Biochemist: The target is a glyoxalase-like domain-containing protein from Chryseolinea.

Target sequence: MQMKQREWLPIPVLNCGPLEQTFLFWENLGFTKTYSQKSPYQYGVMRRGDYEIHFHGAKDSATGVTCLMIVTGVESIHAEFTKRLKQFYGKVSSAGVPRISRMKPGQTRFTVVDPSHNAVIFIKRGGEDHEVYTNADRKELTPLQKSLALAIRLRDLKLDYPASSKVISNGLRKARDEKSIDFARALHVKADLALLMHDVDLQQTTLAELAKVHLTIEEQERLKKEFSV

Starting minibinder: DDIEDAIEDALSLLKEILPYIPDGNHQLDFLFIGKDGKIKGVVIIRAKVKDDKVEVEDVDAPAKSYDESNVMVVIRKLKS

Co-folded model of the target and the binder:
Amino acid sequence: MQMKQREWLPIPVLNCGPLEQTFLFWENLGFTKTYSQKSPYQYGVMRRGDYEIHFHGAKDSATGVTCLMIVTGVESIHAEFTKRLKQFYGKVSSAGVPRISRMKPGQTRFTVVDPSHNAVIFIKRGGEDHEVYTNADRKELTPLQKSLALAIRLRDLKLDYPASSKVISNGLRKARDEKSIDFARALHVKADLALLMHDVDLQQTTLAELAKVHLTIEEQERLKKEFSV
Amino acid sequence: DDIEDAIEDALSLLKEILPYIPDGNHQLDFLFIGKDGKIKGVVIIRAKVKDDKVEVEDVDAPAKSYDESNVMVVIRKLKS
């Protein structure tokens, strides 16, 4: 009888910030905690089925780790998660940390960001999300609108926050005289990226700049709706 | 062959999720998950990604795949 040469069960190791808050978040989404410690370093284990997701408190894990969940029932999972998060947190946001993204009509994916800033993308297997697969030569976009579209793709699809921040900052610099709702949208994106990157000074500076943008009441209400679930 | 099927499934999924992979060198671990929540198969792919194009450098399939509905993909950016 020949033994199998190997059986490998890869274990994703995600960032650990506030461990207890992170565990509660995932427990409310149907995961089970099987281990936790605070000393000598923060570490946690969450289980669903036979696989585990680990949380490690190491600094300078310089490389990004992305976790994708390719599922067949993405819309029902999104509805379940939204319901559970509303019950636990009272409100559910599509911005800030933690968050759950909206699912617009035609979208086949959503993202959850946990209290430790981990992002997990849930994707409908075999789905065709035109926003994801369409080259955005959306003719007649301003340079700032093109920067916004690219930065949002980098943030939401690629989870590449530094590249997204560079793109949006460059767009803002080139459009510094524009004083428009799109300028405010770009500042909102930049501030959100600063939060996601743990850059408190950048976030505060960006929010202060946003407060100086003169928007009509209609524009302010439109922005408020765009950033709620 | 279950291993060949798992590799074909993982390569097909790689193309499907390519827009979610940033530029760089990556290790992608495809964990095929059965309805009972158990991992039924694993395929590990090393690939270079640039501008939403992928070049596969290595494929390792240490476990077989079943007809699974869910896949967990862990993407690790490699130092280049």
């Amino acid at each position: 009888m020949q033994m199998k040469q190997r059986e490998w069960l890869p274990i994703p190791v995600l960032n650990c910030g506030p461990l207890e808050q992170t565990f509660l978040f995932w427990e409310n989404l149907g995961f089970t905690k099987t281990y936790s410690q605070k000393s000598p370093y923060q570490y946690g284990v969450m289980r669903r089925g036979d696989y585990e997701i680990h949380f490690h408190g190491a600094k300078d894990s310089a490389t990004g780790v992305t976790c994708l969940m390719i599922v067949t029932g993405v819309e029902s999972i999104h509805a379940e998660f939204t319901k559970r998060l509303k019950q636990f947190y009272g409100k559910v946001s599509s911005a800030g940390v933690p968050r759950i993204s909206r699912m617009k009509p035609g979208q086949t994916r959503f993202t959850v960001v946990d209290p430790s800033h981990n992002a997990v993308i849930f994707i409908k297997r075999g789905g065709e999300d035109h926003e994801v697969y369409t080259n955005a030569d959306r003719k007649e976009l301003t340079p700032l609108q093109k920067s916004l579209a690219l930065a949002i793709r980098l943030r939401d699809l690629k989870l590449d926050y530094p590249a997204s921040s560079k793109v949006i900052s460059n767009g803002l610099r080139k459009a510094r005289d524009e004083k428009s709702i799109d300028f405010a949208r770009a500042l909102h994106v930049k501030a959100d990226l600063a939060l996601l990157m743990h850059d408190v000074d950048l976030q505060q500076t960006t929010l202060a700049e946003l407060a100086k943008v003169h928007l009509t009441i209609e524009e302010q209400e439109r922005l408020k709706k765009e950033f709620s679930v | 062959d279950d291993i060949e099927d798992a590799i074909e499934d993982a390569l097909s999924l790689l193309k499907e999720i390519l827009p979610y992979i940033p530029d760089g060198n990556h290790q992608l671990d495809f964990l095929f998950i059965g309805k009972d929540g158990k991992i039924k198969g694993v395929v590990i792919i090393r690939a270079k990604v640039k501008d939403d194009k992928v070049e596969v450098e290595d494929v390792d399939a240490p476990a077989k795949s079943y007809d699974e509905s869910n896949v967990m993909v862990v993407i690790r950016k490699l130092k280049s």

Structural biologist: The structures and binding changes are all computed predictions, not measurements.

Biochemist: In the first trial, would the binder bind better or worse after p.Ile21Val and p.Val73Glu?

Structural biologist: Far worse, by prediction. Binder Ile21 originally hydrogen-bonds through its backbone to target Lys158, while binder Val73 pairs backbones with target Leu68 and rests against Ile70. The variant cannot be placed reliably. A charge beside those hydrophobic residues may be costly, though neither substitution is isolated. The starting design remains the parent, the design being built on.

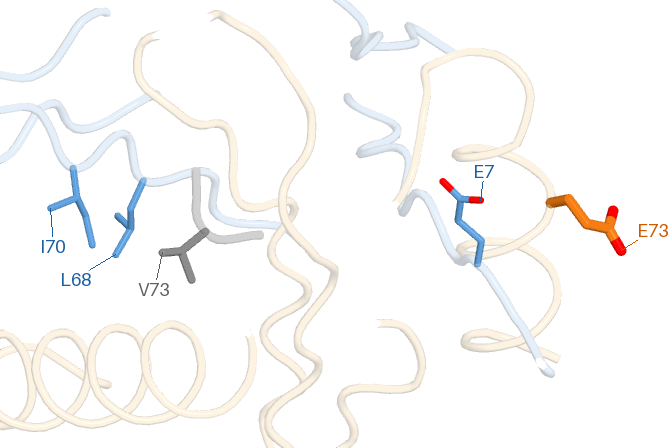
Binder p.Val73Glu overlaid on the parent's pose, with the old side chain gray, the new one orange, and target Glu7, Leu68 and Ile70 blue. In every panel, a dashed line is a polar contact in that particular model; some don't hold up in repeat predictions, and the text doesn't count them.

Biochemist: Is p.Glu16Asp with p.Ile17Leu an upgrade?

Structural biologist: No, a large predicted downgrade, so the parent stays. On the binder's helix, Glu16 hydrogen-bonds to target Gly126 and Tyr133, and binder Ile17 nestles against target Leu68 and Ile70. No dependable arrangement emerges afterward. Aspartate's shorter reach or leucine's different branching could spoil a close fit.

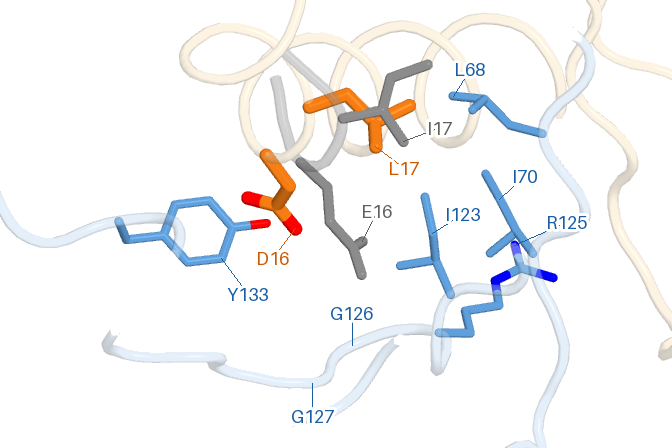
Binder p.Glu16Asp and p.Ile17Leu overlaid on the parent's pose, with target Leu68, Ile70, Gly126 and Tyr133.

Biochemist: Give me a call on p.Asp29Asn, p.Ile33Tyr and p.Asn70Met: keep, cut, or indifferent?

Structural biologist: Cut; predicted binding worsens sharply. These binder strand positions originally touch target Pro10, Tyr51 and Val71, respectively, but the variant's placement is uncertain. The bulkier tyrosine or methionine might crowd the interface, though the blame cannot be divided.

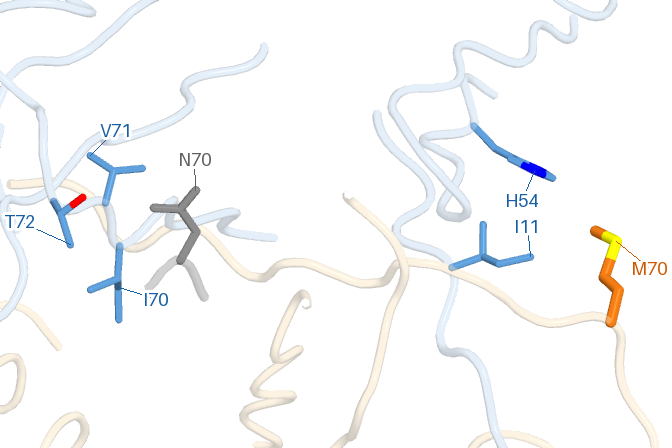
Binder p.Asn70Met overlaid on the parent's pose, with target Ile70, Val71 and Thr72.

Biochemist: Do p.Tyr20Phe and p.Asp29His reduce how well the binder holds onto the target?

Structural biologist: Yes, the modelled hold is greatly reduced, and both are dropped. Tyr20, on the binder's helix, sits among target Arg109, Ile121, Ile123, Val132 and Leu157, while binder Asp29 meets target Pro10. The new contacts cannot be trusted. Losing the tyrosine hydroxyl could matter, as could replacing Asp29, a feature shared with the previous trial.

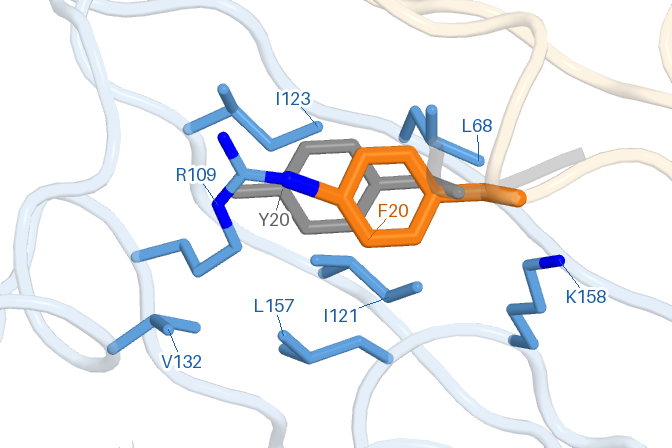
Binder p.Tyr20Phe with target Arg109, Ile121, Ile123, Val132 and Leu157.

Biochemist: Would binding be better or worse after p.Leu28Ile and p.Ala61Leu?

Structural biologist: Better, according to the prediction, and both enter the parent. Binder position 28 lies in the first strand and 61 in a loop. Neither touches the target consistently before or after, so the contacts do not explain the gain.

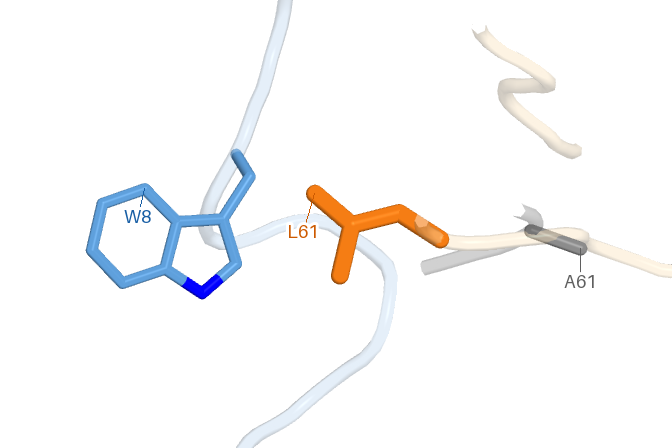
Binder p.Ala61Leu with target Trp8.

Biochemist: Is p.Glu68Lys with p.Lys77Arg an upgrade?

Structural biologist: No, a steep downgrade in predicted binding, leaving the parent unchanged. Binder loop residue Glu68 only grazes target Thr72 and Arg125, and Lys77, in the binder's fourth strand, pairs backbones with target Gly64. The variant has no convincing docked position, and those modest contacts offer no clear reason for so large a loss.

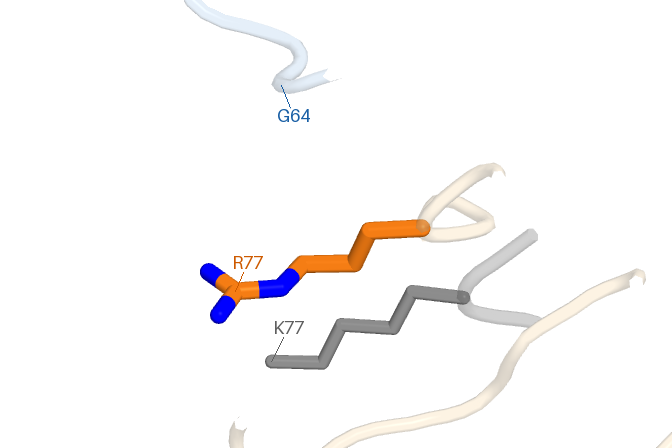
Binder p.Lys77Arg with target Gly64.

Biochemist: Keep, cut, or indifferent on p.Asp5Leu, p.Glu16Gln and p.Lys77Arg?

Structural biologist: Keep; predicted binding improves, making this the parent. Binder Gln16 retains the hydrogen bond to target Gly126's backbone, packs against that residue and adds a bond to target Lys124's backbone, though the bond to target Tyr133 goes. Unlike glutamate, glutamine can donate side-chain hydrogen bonds, which may suit this stretch of backbone.

Binder Arg77 preserves the pairing with target Gly64, and helix position 5 still makes no lasting contact. Elsewhere, binder Glu68 settles against target Arg125, while binder Val71 loses its packing against target Ile70. No substitution can take sole credit.

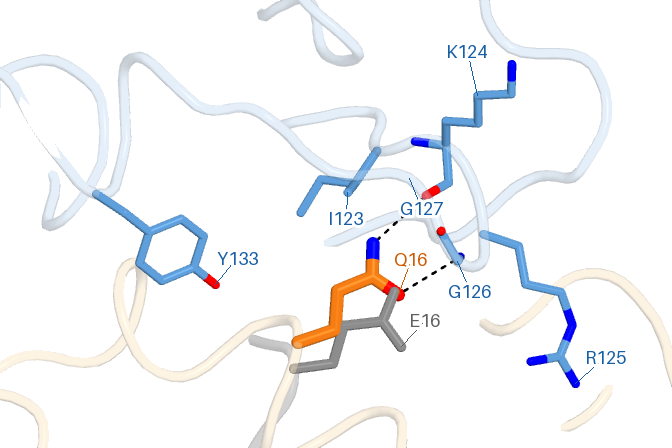
Binder p.Glu16Gln with target Lys124, Gly126 and Tyr133.

Biochemist: Does p.Lys38Gly loosen the binder's hold?

Structural biologist: No, the predicted hold is about the same, so the parent keeps Lys38. That binder loop residue leans on target Asp50, whereas glycine only brushes it. The side-chain contact seems dispensable despite the opposite charges.

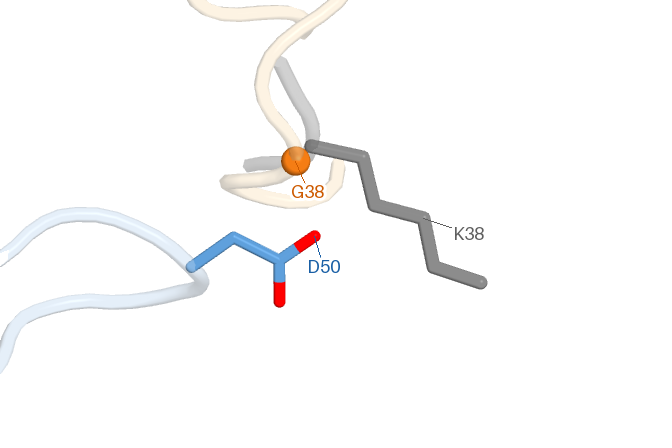
Binder p.Lys38Gly with target Asp50.

Biochemist: Would the binder do better or worse with p.Ile39Leu and p.Val73Thr?

Structural biologist: Much worse, as modelled, and neither carries forward. Binder loop residue Ile39 contacts target Leu9 and Asp50, and binder Val73 lies against target Ile70. The variant's binding position is unresolved. Threonine resembles valine in shape but brings a hydroxyl to a hydrophobic patch, a plausible penalty, although leucine's altered shape could also contribute.

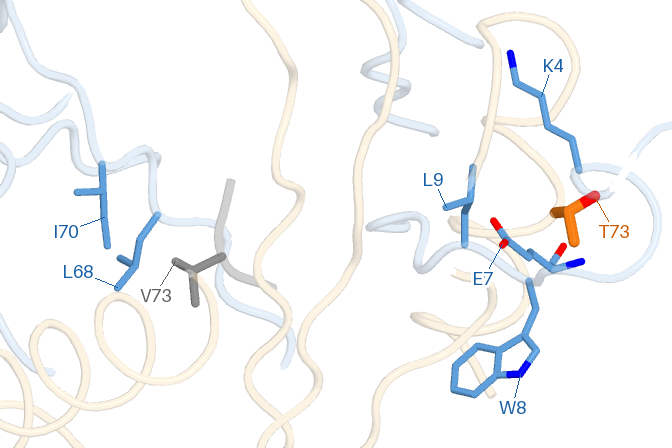
Binder p.Val73Thr overlaid on the parent's pose, with target residues including Leu68 and Ile70.

Biochemist: Are p.Leu31Gly and p.Glu68Lys an upgrade?

Structural biologist: Yes, a predicted upgrade, and the new parent. In the binder's first strand, Leu31 rests on target Pro10, which glycine hardly reaches. Binder Lys68 still lies against target Arg125, but a salt bridge gives way to neighboring positive charges.

Neither local change looks helpful, so the gain may reflect a resettled interface. Binder Tyr20 picks up target Leu68, and binder Val42 and Pro62 pick up target Trp8. Meanwhile, binder Pro19, Lys38 and Val42 lose packing against target Val132, Asp50 and Pro10, respectively. Lys68 and Arg77, unfavorable together earlier, now coexist, suggesting that the surrounding sequence matters.

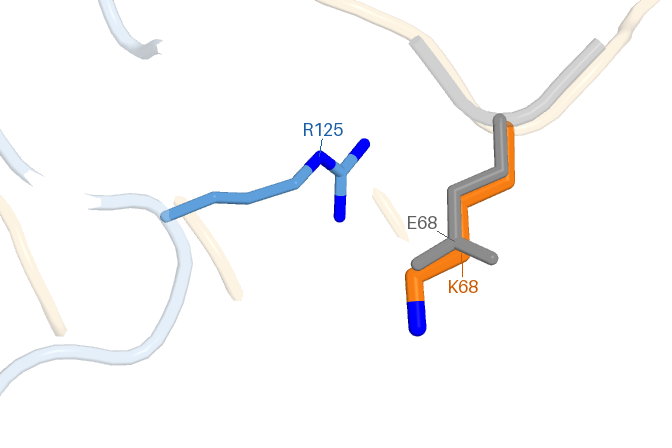
Binder p.Glu68Lys with target Arg125.

Biochemist: What is the call on p.Ile75Glu: keep, cut, or indifferent?

Structural biologist: Cut; computed binding worsens greatly. Ile75, in the binder's fourth strand, pairs backbones with target Thr66 and packs against both it and target Leu68. With glutamate, no reliable complex emerges. The likely cost is trading hydrophobic packing for a charge that prefers water.

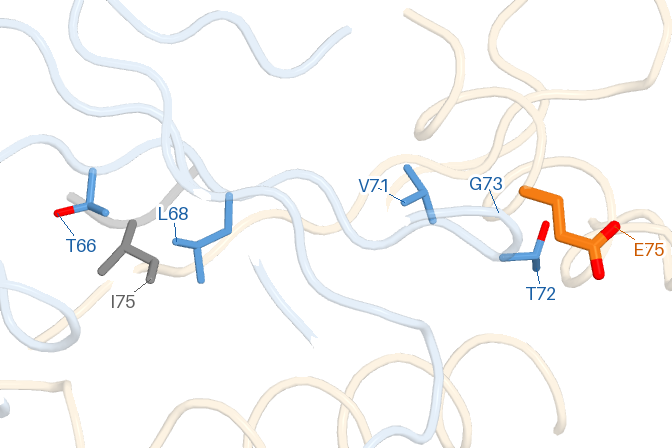
Binder p.Ile75Glu overlaid on the parent's pose, with target residues including Thr66 and Leu68.

Biochemist: Does p.Asp58Ser weaken the hold on the target?

Structural biologist: No, the predicted hold becomes firmer, and Ser58 joins the parent. Neither residue at this position in the binder's third strand maintains target contact. Elsewhere, binder Gln16 gains a backbone hydrogen bond to target Tyr133, and binder Pro19 and Val42 recover their packing against target Val132 and Pro10, respectively. The benefit is presumably indirect.

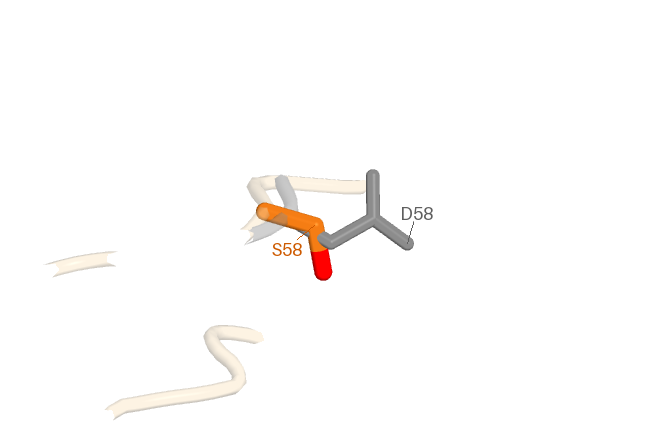
Binder p.Asp58Ser, with no target residue near enough to draw.

Biochemist: Would binding be better or worse after p.Ile17Lys and p.Ile33Val?

Structural biologist: Far worse is the prediction, so the parent stands. Binder Ile17 covers target Leu68 and Ile70, and binder Ile33 meets target Tyr51. The variant cannot be positioned with confidence. Lysine would put charge on a greasy surface, and valine would shorten a packing side chain. Both positions also change in earlier unfavorable trials, hinting that isoleucine fits them well, but neither changes alone.

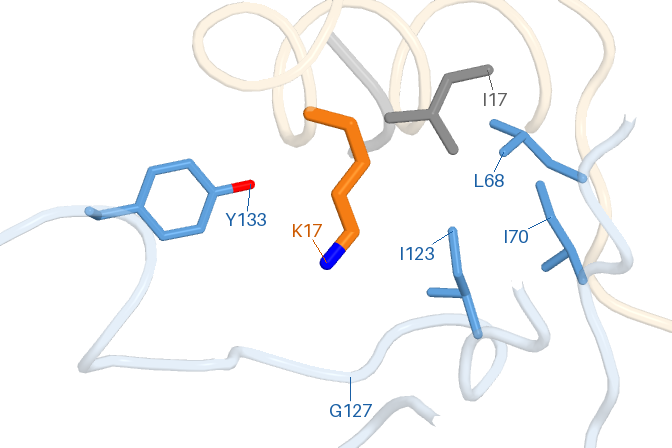
Binder p.Ile17Lys overlaid on the parent's pose, with target Leu68, Ile70 and Ile123.

Biochemist: Is p.Ile39Pro an upgrade?

Structural biologist: No, a predicted downgrade, so Ile39 stays. Proline preserves the binder loop's packing against target Glu7, Leu9 and Asp50, but loses the backbone hydrogen bond to Asp50, consistent with its missing amide hydrogen. Binder Gly37 also loses its backbone bond to that residue.

Binder Ile33 and Val42 gain contact with target Leu9, while binder Tyr20 and Val74 lose target Leu68 and Ile11, respectively. The new packing apparently cannot offset the losses.

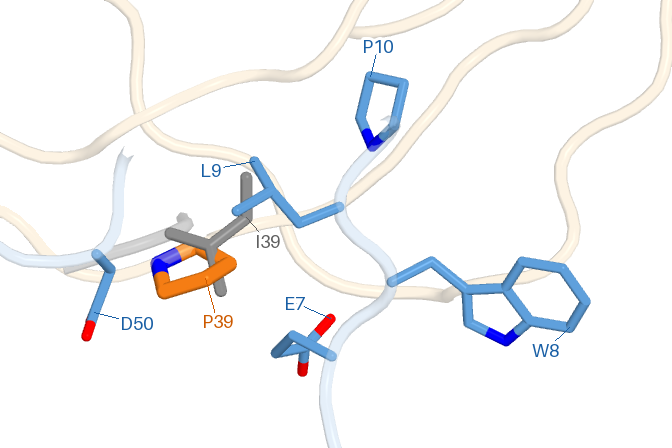
Binder p.Ile39Pro with target Glu7, Leu9 and Asp50.

Biochemist: Give me a call on p.Phe32Asp: keep, cut, or indifferent?

Structural biologist: Cut; expected binding falls sharply. Phe32, in the binder's first strand, only skims target Arg125, yet the aspartate variant has no credible placement. Direct contacts do not explain this. Replacing an aromatic ring with a small, charged side chain poorly suited to strands might disturb the binder's own fold.

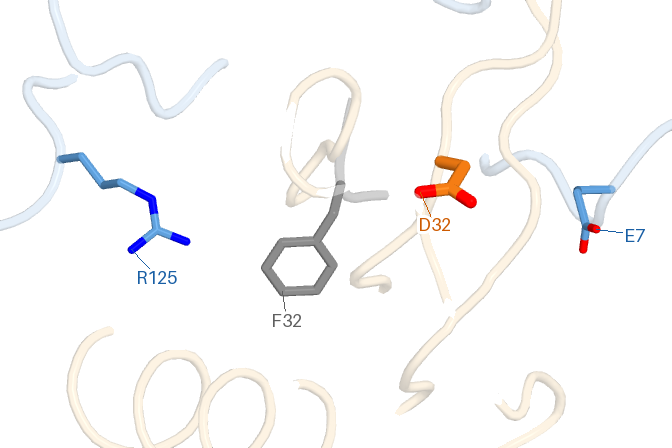
Binder p.Phe32Asp overlaid on the parent's pose, with target Glu7 and Arg125.

Biochemist: Does p.Val73Tyr reduce how well the binder holds on?

Structural biologist: Yes, the predicted hold is much weaker, and the parent keeps valine. Binder Val73 now packs against both target Leu68 and Ile70 while pairing with Leu68's backbone. The tyrosine variant's contacts are uncertain, but its ring is probably too large to let the strands meet.

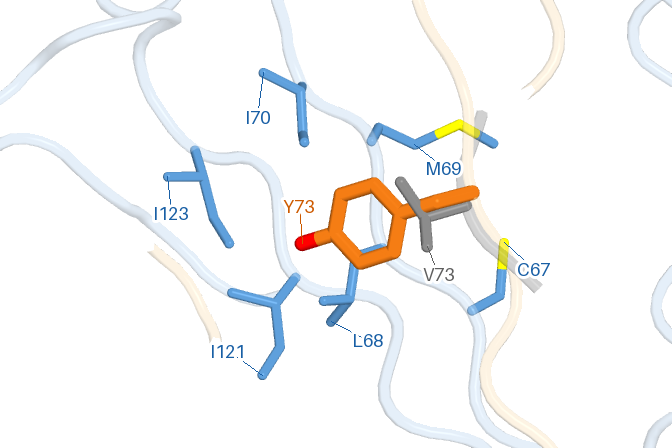
Binder p.Val73Tyr overlaid on the parent's pose, with target Leu68, Ile70, Ile121 and Ile123.

Biochemist: Would the binder bind better or worse after p.Val73Ile?

Structural biologist: Neither; predicted binding is similar, so valine stays. Binder Ile73 keeps the backbone pairing with target Leu68 and the packing against target Ile70, but stops packing against Leu68. Binder Ile17 also loses target Ile70, and binder Asp52 loses its salt bridge to target Arg153. Even so, a slightly larger, branched hydrophobic side chain seems tolerable.

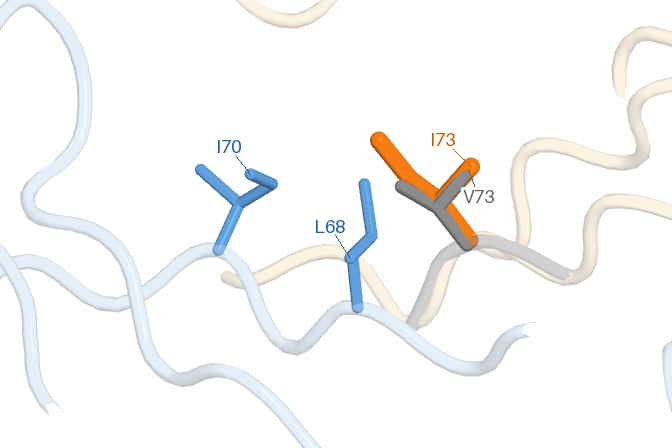
Binder p.Val73Ile with target Leu68 and Ile70.

Biochemist: Which design comes out best overall?

Structural biologist: The parent carrying p.Asp5Leu, p.Glu16Gln, p.Leu28Ile, p.Leu31Gly, p.Asp58Ser, p.Ala61Leu, p.Glu68Lys and p.Lys77Arg. It is predicted to bind far better than the start, with a confidently modelled interface.

Final sequence: DDIELAIEDALSLLKQILPYIPDGNHQIDFGFIGKDGKIKGVVIIRAKVKDDKVEVESVDLPAKSYDKSNVMVVIRRLKS

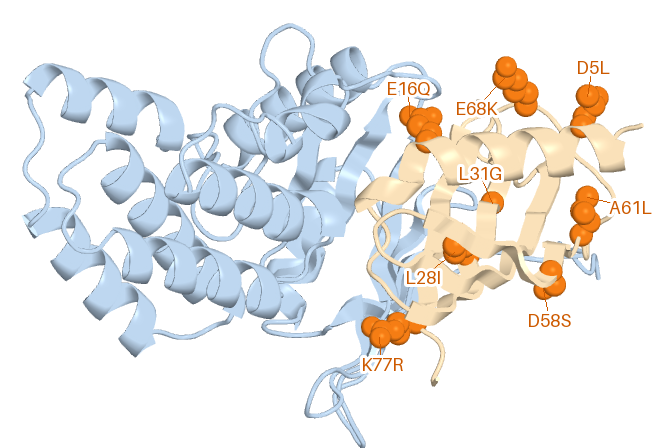
The whole final complex, with the target pale blue, the binder pale orange and side chains that differ from the start as orange spheres.

Biochemist: What does this target want from a binder?

Structural biologist: The predictions favor a strand that pairs with the target's backbone, with binder Val71, Val73, Ile75 and Arg77 facing target Ile70, Leu68, Thr66 and Gly64, respectively. Binder position 73 suits valine or isoleucine, and 75 favors isoleucine over glutamate. Between them and alongside, hydrophobic binder Val74 and Met72 cover the area around target Pro12, though no trial tests either.

On the binder's helix, the favored design has hydrophobic Ile17 against target Leu68 and Ile70, aromatic Tyr20 against target Ile121 and Ile123, and the Gln16 amide bonding to target backbone. The binder loop containing Gly37 and Ile39 appears to need a backbone able to hydrogen-bond with target Asp50. Acidic binder Asp52, also untested, complements target Arg153 and Lys158.

Within the binder, the predictions argue most directly against a bulky ring at 73, negative charge at 32 or 75, and proline at 39. They also favor exploring positions outside the interface, such as 58, and judging substitutions in the sequence that will carry them.